# A minibinder against RuvC

The starting design is a 69-residue minibinder that rests two helices against a mostly helical face of bacterial RuvC, the crossover junction endodeoxyribonuclease. All structures and binding outcomes here are computed predictions, not measurements.

Target sequence: MRVLGIDPGSVTTGYGLVELRGDTLHAVTFGAITTQAGLPFAQRLLRIHQELRTLLTRARPDCAAVEAVFFARNVQSALRLGQARGVALLALAEEKVEIHEYSALEVKQAVTSYGHAAKGQVQEMVRLLLGLAEAPSPVDAADALAVAICHHHAARLKARLRER

Starting design: SKERLKKIVRYLMKIAKENPDDLDAQKKFFDKAIQQAKEMGVSPKKVEKFKKFNNGDYIEAFEKMLKLL

Modelled complex:
Amino acid sequence: MRVLGIDPGSVTTGYGLVELRGDTLHAVTFGAITTQAGLPFAQRLLRIHQELRTLLTRARPDCAAVEAVFFARNVQSALRLGQARGVALLALAEEKVEIHEYSALEVKQAVTSYGHAAKGQVQEMVRLLLGLAEAPSPVDAADALAVAICHHHAARLKARLRER
Amino acid sequence: SKERLKKIVRYLMKIAKENPDDLDAQKKFFDKAIQQAKEMGVSPKKVEKFKKFNNGDYIEAFEKMLKLL
């Protein structure tokens, strides 16, 4: 099973494709989509959409995992994040990719079993869980990989409960 | 895969040691180690043995688990 994690953002959108091979998780590809800050915001959204469509065509994930929307205290930042997230969901829907959503708390709990884990602890666990020699970079890619790992954990638990 | 599991368990023990007064965090990191052992194909009999190492001294439980992996 191949899960594409997505960490939406208006400046930087993280992605990470995680494959379960036997009993171990493998990072197939990961990175970030960065938009030029000088472009009109609609052109930045178009860039995110175009790059996600290209990624989905190449990666062909079985499903996607996206972090659920969190409260932002700045209304404009929340709206921009929501717009970037909406573009990501649209690209997934166009490619008929099943979407699973997880909170930041669910992601931290899946990766470390500790919902108050420090960001550095989550990042090191992502590296170790995927057998990487170095921490994934940029941080947005590590966050996207963490969301994908969260879904793999949730799917494995669901499968084990059915076997009971 | 066994070497990957050992690296994971060593790291979880390291961050548990960094929180000597937070037994809740130590327990949760040990629970993660148990979960990873299950997911990475360690036998149920071994997993149950690892769980029995948990007597409230989580650092000792980690050390015993690493010796048997």

On the binder's first helix, I8, Y11, L12 and I15 cover the target's Q121, E124, M125, L128 and L129, while R4 hydrogen-bonds to target backbone. On its second helix, A25, K28 and F29 gather around the target's Y114, K32 hydrogen-bonds to the backbone of the target's A110, and Q35 and E39 reach the target's H153. Each mutant is made from the best design so far and compared with it, and all changes are in the binder.

1. Q35->E is predicted to be tolerated, with no clear gain or loss. Glutamate at this second-helix position lies against the target's H153 and hydrogen-bonds to it, as the similarly shaped glutamine does. The added charge seems to matter little, and the change is not carried forward.

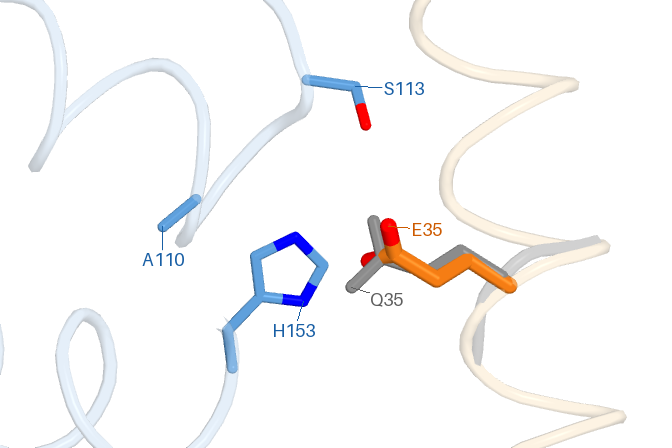
Q35->E, with the old side chain in gray, the new one in orange, and target residues A110, S113 and H153 in blue. Only one of the repeated predictions is pictured each time, with dashes for its possible hydrogen bonds; a bond that most other predictions lack is treated as absent in the text.

2. I8->M is predicted to be very damaging. The first-helix isoleucine nestles against the target's L128 and L129, whereas the mutant cannot be placed reliably on the target. Methionine is also hydrophobic but longer and more flexible, so shape probably matters at this leucine pair.

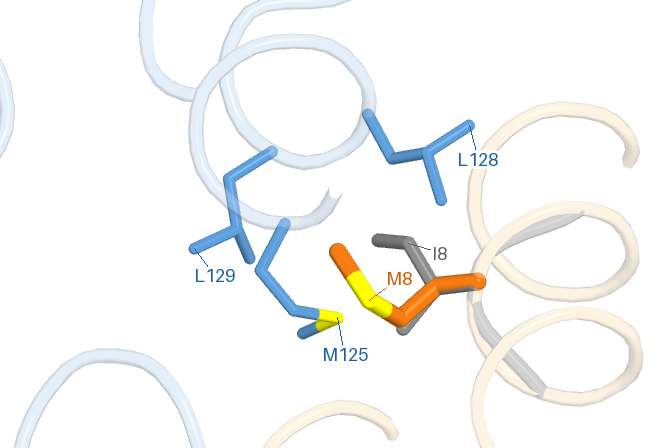
I8->M overlaid on the earlier pose, beside target M125, L128 and L129.

3. With E39->D, the modelled interface improves. Glutamate, late in the second helix, hydrogen-bonds to the target's H153 and forms a salt bridge with R156. Aspartate gives up that hydrogen bond but pairs with both R156 and R160, suggesting that the shorter side chain sets its charge more favorably between the target's arginines. This becomes the best design so far.

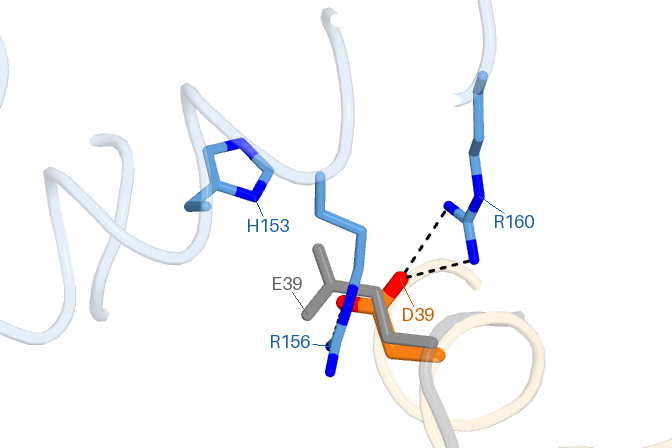
E39->D with target H153, R156 and R160.

4. K7->Y/Y11->F/F29->L is expected to be a much weaker binder. Beforehand, K7 only grazes the target's L128, Y11 lies across E124, M125 and L128, and F29 meets Y114. The mutant has no dependable bound arrangement, so its contacts cannot show which change is responsible.

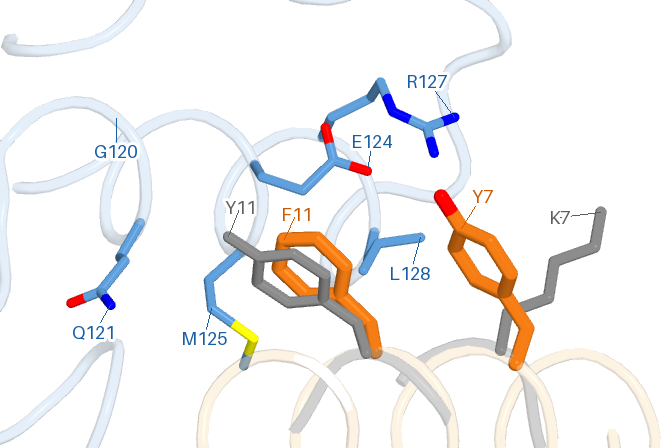
Y11->F and K7->Y overlaid on the earlier pose, near target E124, M125, R127 and L128.

5. For I8->W/D31->Y/G41->Y, the modelled interface deteriorates sharply, and no convincing complex emerges. D31 in the second helix and G41 in a loop originally just brush the target's S113 and D23, respectively. Bulky tryptophan may crowd the target leucines that I8 rests on, though its effect is not isolated.

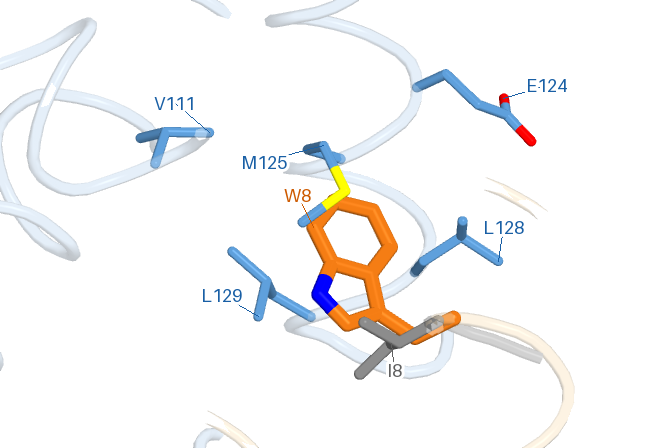
I8->W overlaid on the earlier pose, among target V111, M125, L128 and L129.

6. Y11->F alone is expected to give a weaker binder. The ring keeps its contacts with the target's E124, M125 and L128 and adds Q121. Only the hydroxyl is removed, and the contacts do not explain the decline.

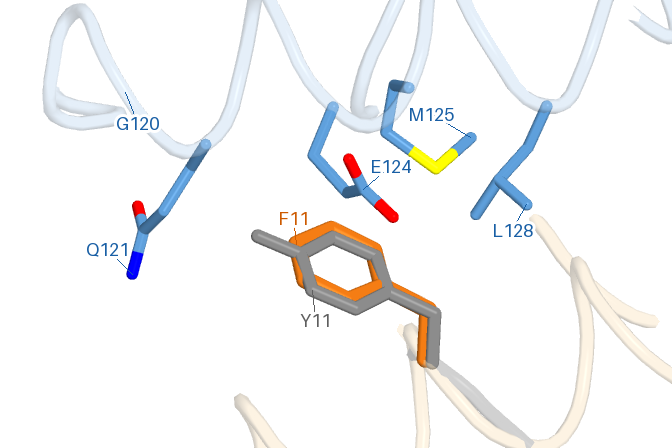
Y11->F against target Q121, E124, M125 and L128.

7. I15->Q/K32->N/M40->H is predicted to be highly damaging. Q15 gains a hydrogen bond to the target's Q121, and position 40 stays peripheral. N32 bonds to the target backbone at T112 instead of A110 and touches S113, losing lysine's packing against V111, T112 and M125. The binder's K28, Q35 and Q36 also lose contacts, suggesting a less well seated second helix.

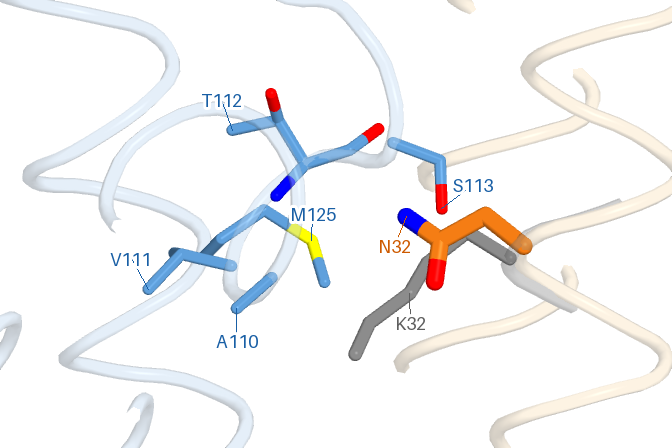
K32->N with target A110, V111, T112, S113 and M125.

8. With I15->V/F29->L/D39->I, the modelled interface deteriorates greatly. V15 falls short of the target's Q121, while L29 lies against S113 and Y114. I39 reaches the target's H153 and L157 and makes a backbone hydrogen bond with R156, but cannot form aspartate's salt bridges. The binder's K32 also leaves the target's V111 and T112. Any of these losses could contribute.

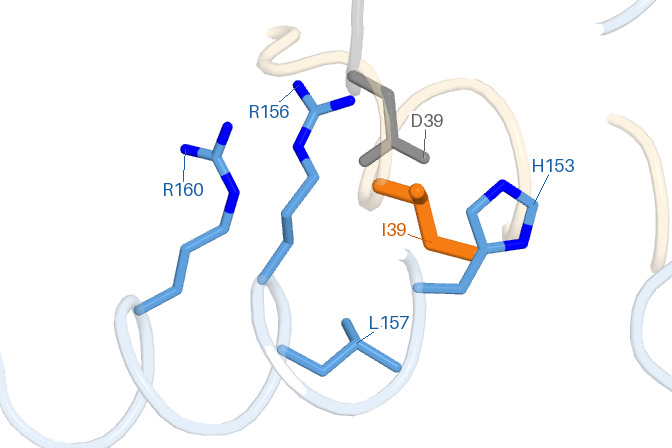
D39->I with target H153, R156, L157 and R160.

9. F29->L by itself is expected to make a far weaker binder. Phenylalanine sits against the target's Y114, whereas leucine only skims it and T112. The binder's K28 loses Y114 too, and K32 loses the target's V111 and T112. New contacts, including a hydrogen bond from binder N19 to Y114, do not compensate. The ring may help position its neighbors.

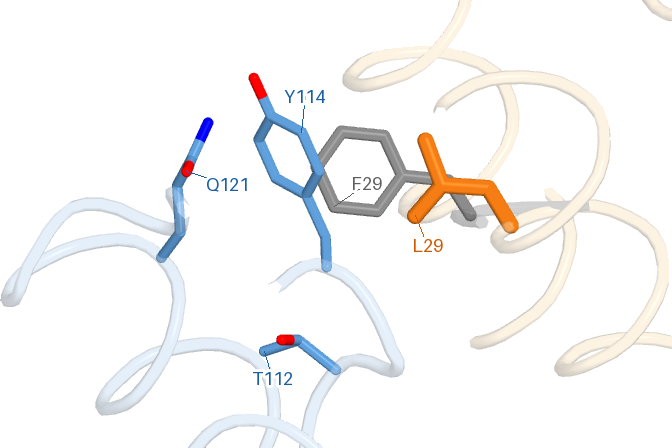
F29->L beside target T112, Y114 and Q121.

10. I8->T is predicted to be severely damaging, leaving the binder without a trustworthy placement. Threonine keeps isoleucine's branching but is smaller and polar, which probably suits the target's L128 and L129 poorly. Taken with methionine, this suggests that both shape and hydrophobicity count here.

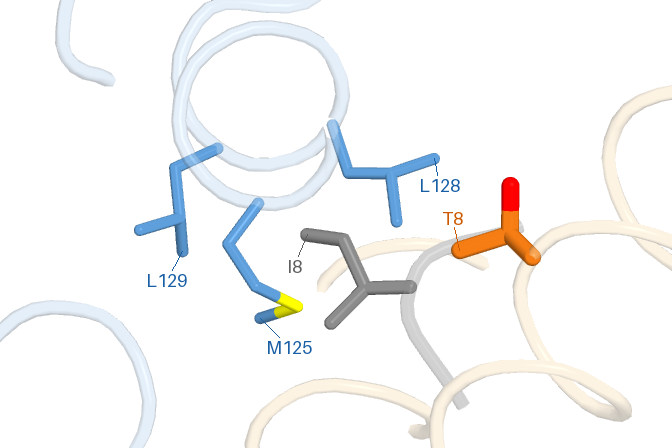
I8->T near target M125, L128 and L129.

11. R4->A/K7->R/D39->S is expected to be a much weaker binder, and its position on the target is uncertain. Alanine cannot make R4's hydrogen bonds to the backbone of target L25 and L129, and serine lacks the charge to pair with the target's R156 and R160. Removing polar anchors from both helices is a plausible cause, but the changes are not separated.

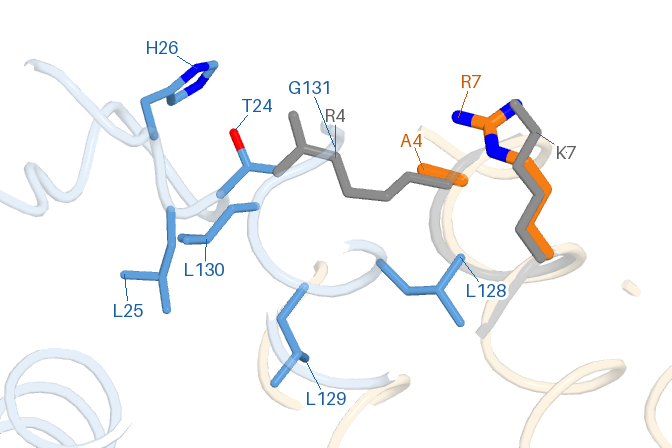
R4->A and K7->R overlaid on the earlier pose, near target L25, L128, L129 and G131.

12. The modelled interface deteriorates with D39->Q. Glutamine still leans on the target's R156, but the salt bridges to R156 and R160 disappear. This points to a preference for negative charge beside these arginines.

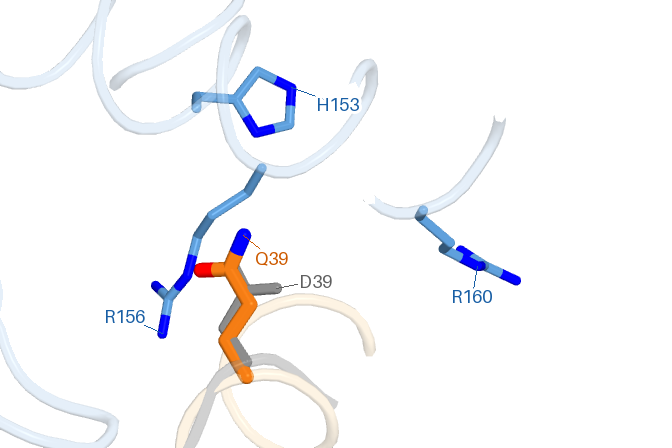
D39->Q facing target H153, R156 and R160.

13. F29->S is predicted to be damaging. The small serine loses the target's Y114 and scarcely reaches S113. The binder's K32 trades the target's V111 and M125 for S113, and Q35 no longer packs against H153. As with leucine, removing the ring seems to unsettle other second-helix contacts.

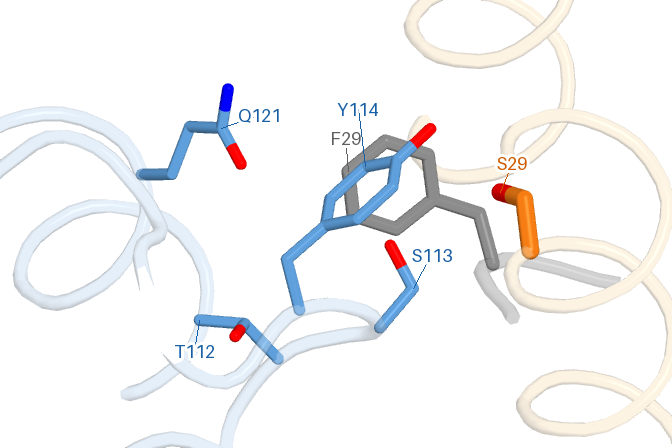
F29->S with target T112, S113 and Y114.

14. With M40->H alone, the modelled interface deteriorates sharply. Methionine, at the end of the second helix, makes only glancing contact with the target's D23 and T24, and histidine still brushes T24. The binder's K32 picks up the target's S113, but such small differences do not account for the result.

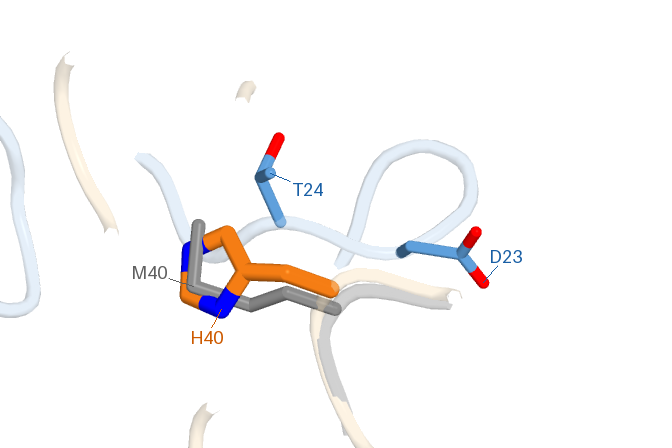
M40->H beside target D23 and T24.

15. Y11->D is expected to yield a far weaker binder, with no reliable pose. Aspartate lacks the broad ring that covers the target's M125 and L128, and it would bring a negative charge near E124. Lost packing and repulsion may both play a part.

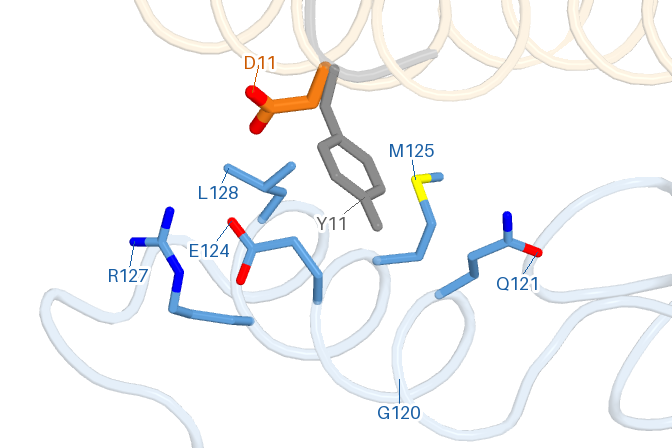
Y11->D overlaid on the earlier pose, near target E124, M125 and L128.

16. Y11->F/D22->N/K38->R is predicted to be advantageous. F11 again adds the target's Q121 to its contacts. In the loop between the helices, N22 hydrogen-bonds to the target's Y114, which aspartate hardly reaches. On the second helix, R38 turns a marginal contact with the target's R160 into packing and a backbone hydrogen bond, despite their like charges. Since Y11->F alone is unfavorable, the gain probably depends on one or both of the other changes. All three are carried forward in the best design so far.

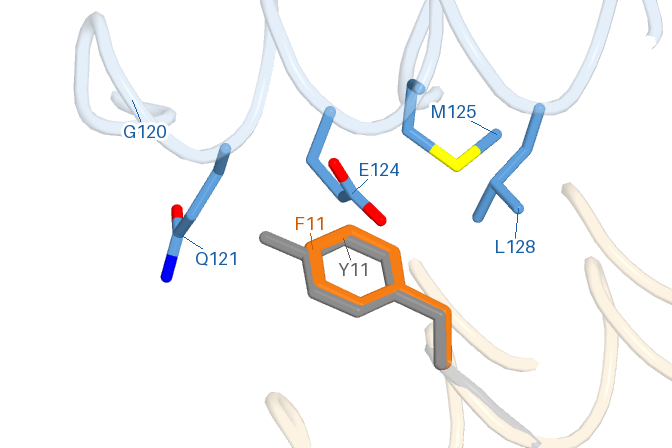
Y11->F among target Q121, E124, M125 and L128.

17. F29->L, now in this new background, is again predicted to be very damaging. Leucine makes little contact with the target's Y114, and the binder's K28 and K32 lose the same packing as in mutant 9. A new hydrogen bond from binder E18 to target Q121 does not offset this.

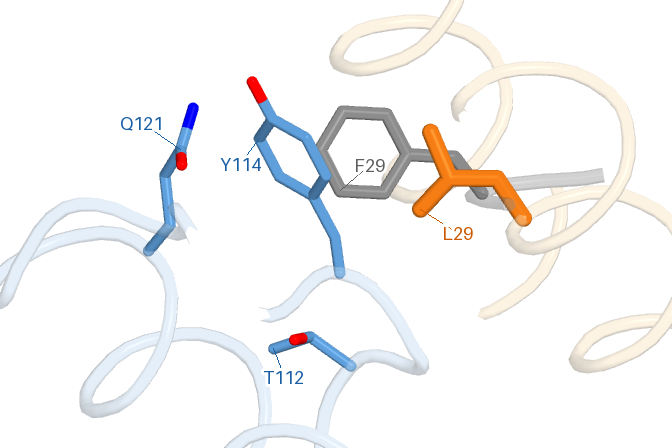
F29->L near target T112, Y114 and Q121.

18. I15->Y/Q35->F/D39->Y is expected to be a much weaker binder. Y15 still meets the target's Q121, and F35 touches H153 without the former hydrogen bond. Y39 spreads over the target's L20, L25, H153 and R156 but forfeits the salt bridge to R160. The binder's N22 and A25 also lose the target's Y114. Extra aromatic surface apparently cannot replace these interactions.

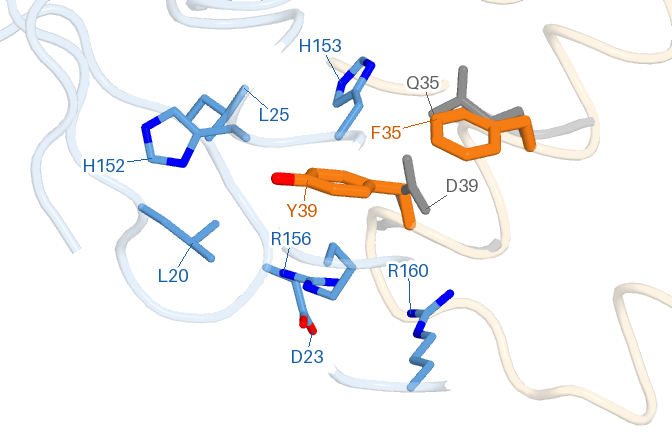
D39->Y and Q35->F with target L20, L25, H153, R156 and R160.

19. With Q36->H, the modelled interface deteriorates greatly. Either side chain at this second-helix position contacts the target's L129, but the binder's N22 and A25 lose the target's Y114, and K28 swaps packing against S113 for a backbone hydrogen bond. The rigid ring may shift how the helix sits.

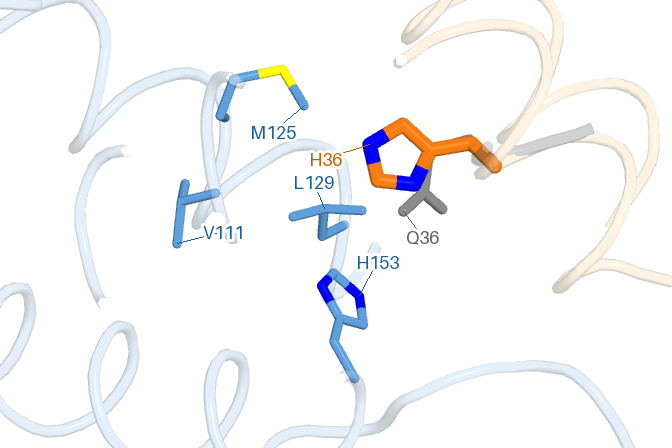
Q36->H among target V111, M125, L129 and H153.

The best design overall is mutant 16, which carries Y11->F/D22->N/K38->R/E39->D relative to the start. Its interface is modelled with confidence, and it is expected to be a much stronger binder than the starting design.

Final design: SKERLKKIVRFLMKIAKENPDNLDAQKKFFDKAIQQARDMGVSPKKVEKFKKFNNGDYIEAFEKMLKLL

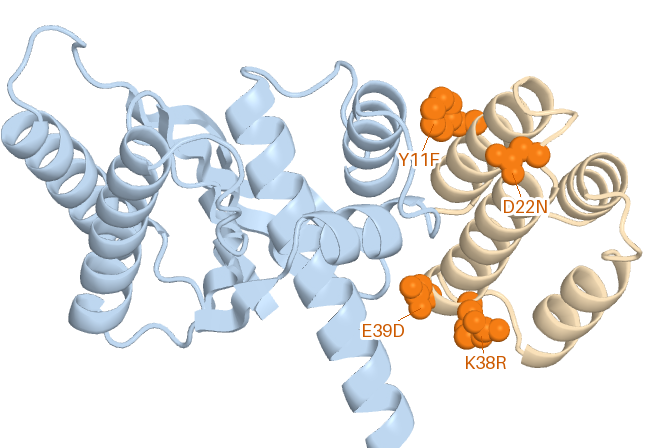
The final complex, with the target in pale blue, the binder in pale orange, and side chains that differ from the start as orange spheres.

Against this face of RuvC, the predictions favor a closely fitted hydrophobic first helix over the target's M125, L128 and L129, with isoleucine at binder position 8 and an aromatic ring at 11. Around the target's A110 to Y114, they favor phenylalanine at binder position 29, and beside the target's R156 and R160, aspartate at 39. The binder's long R4 and K32 side chains appear to anchor it to target backbone, and N22 and R38 add contacts at the edges, though these four are changed only in combinations.

The predictions also favor keeping the binder's Q36 and M40, despite their modest contacts, and accept either glutamine or glutamate at 35 as a hydrogen-bond partner for the target's H153. They disfavor reshaping binder position 8, putting aspartate at 11, removing the ring at 29 or the charge at 39, and placing histidine at 36 or 40.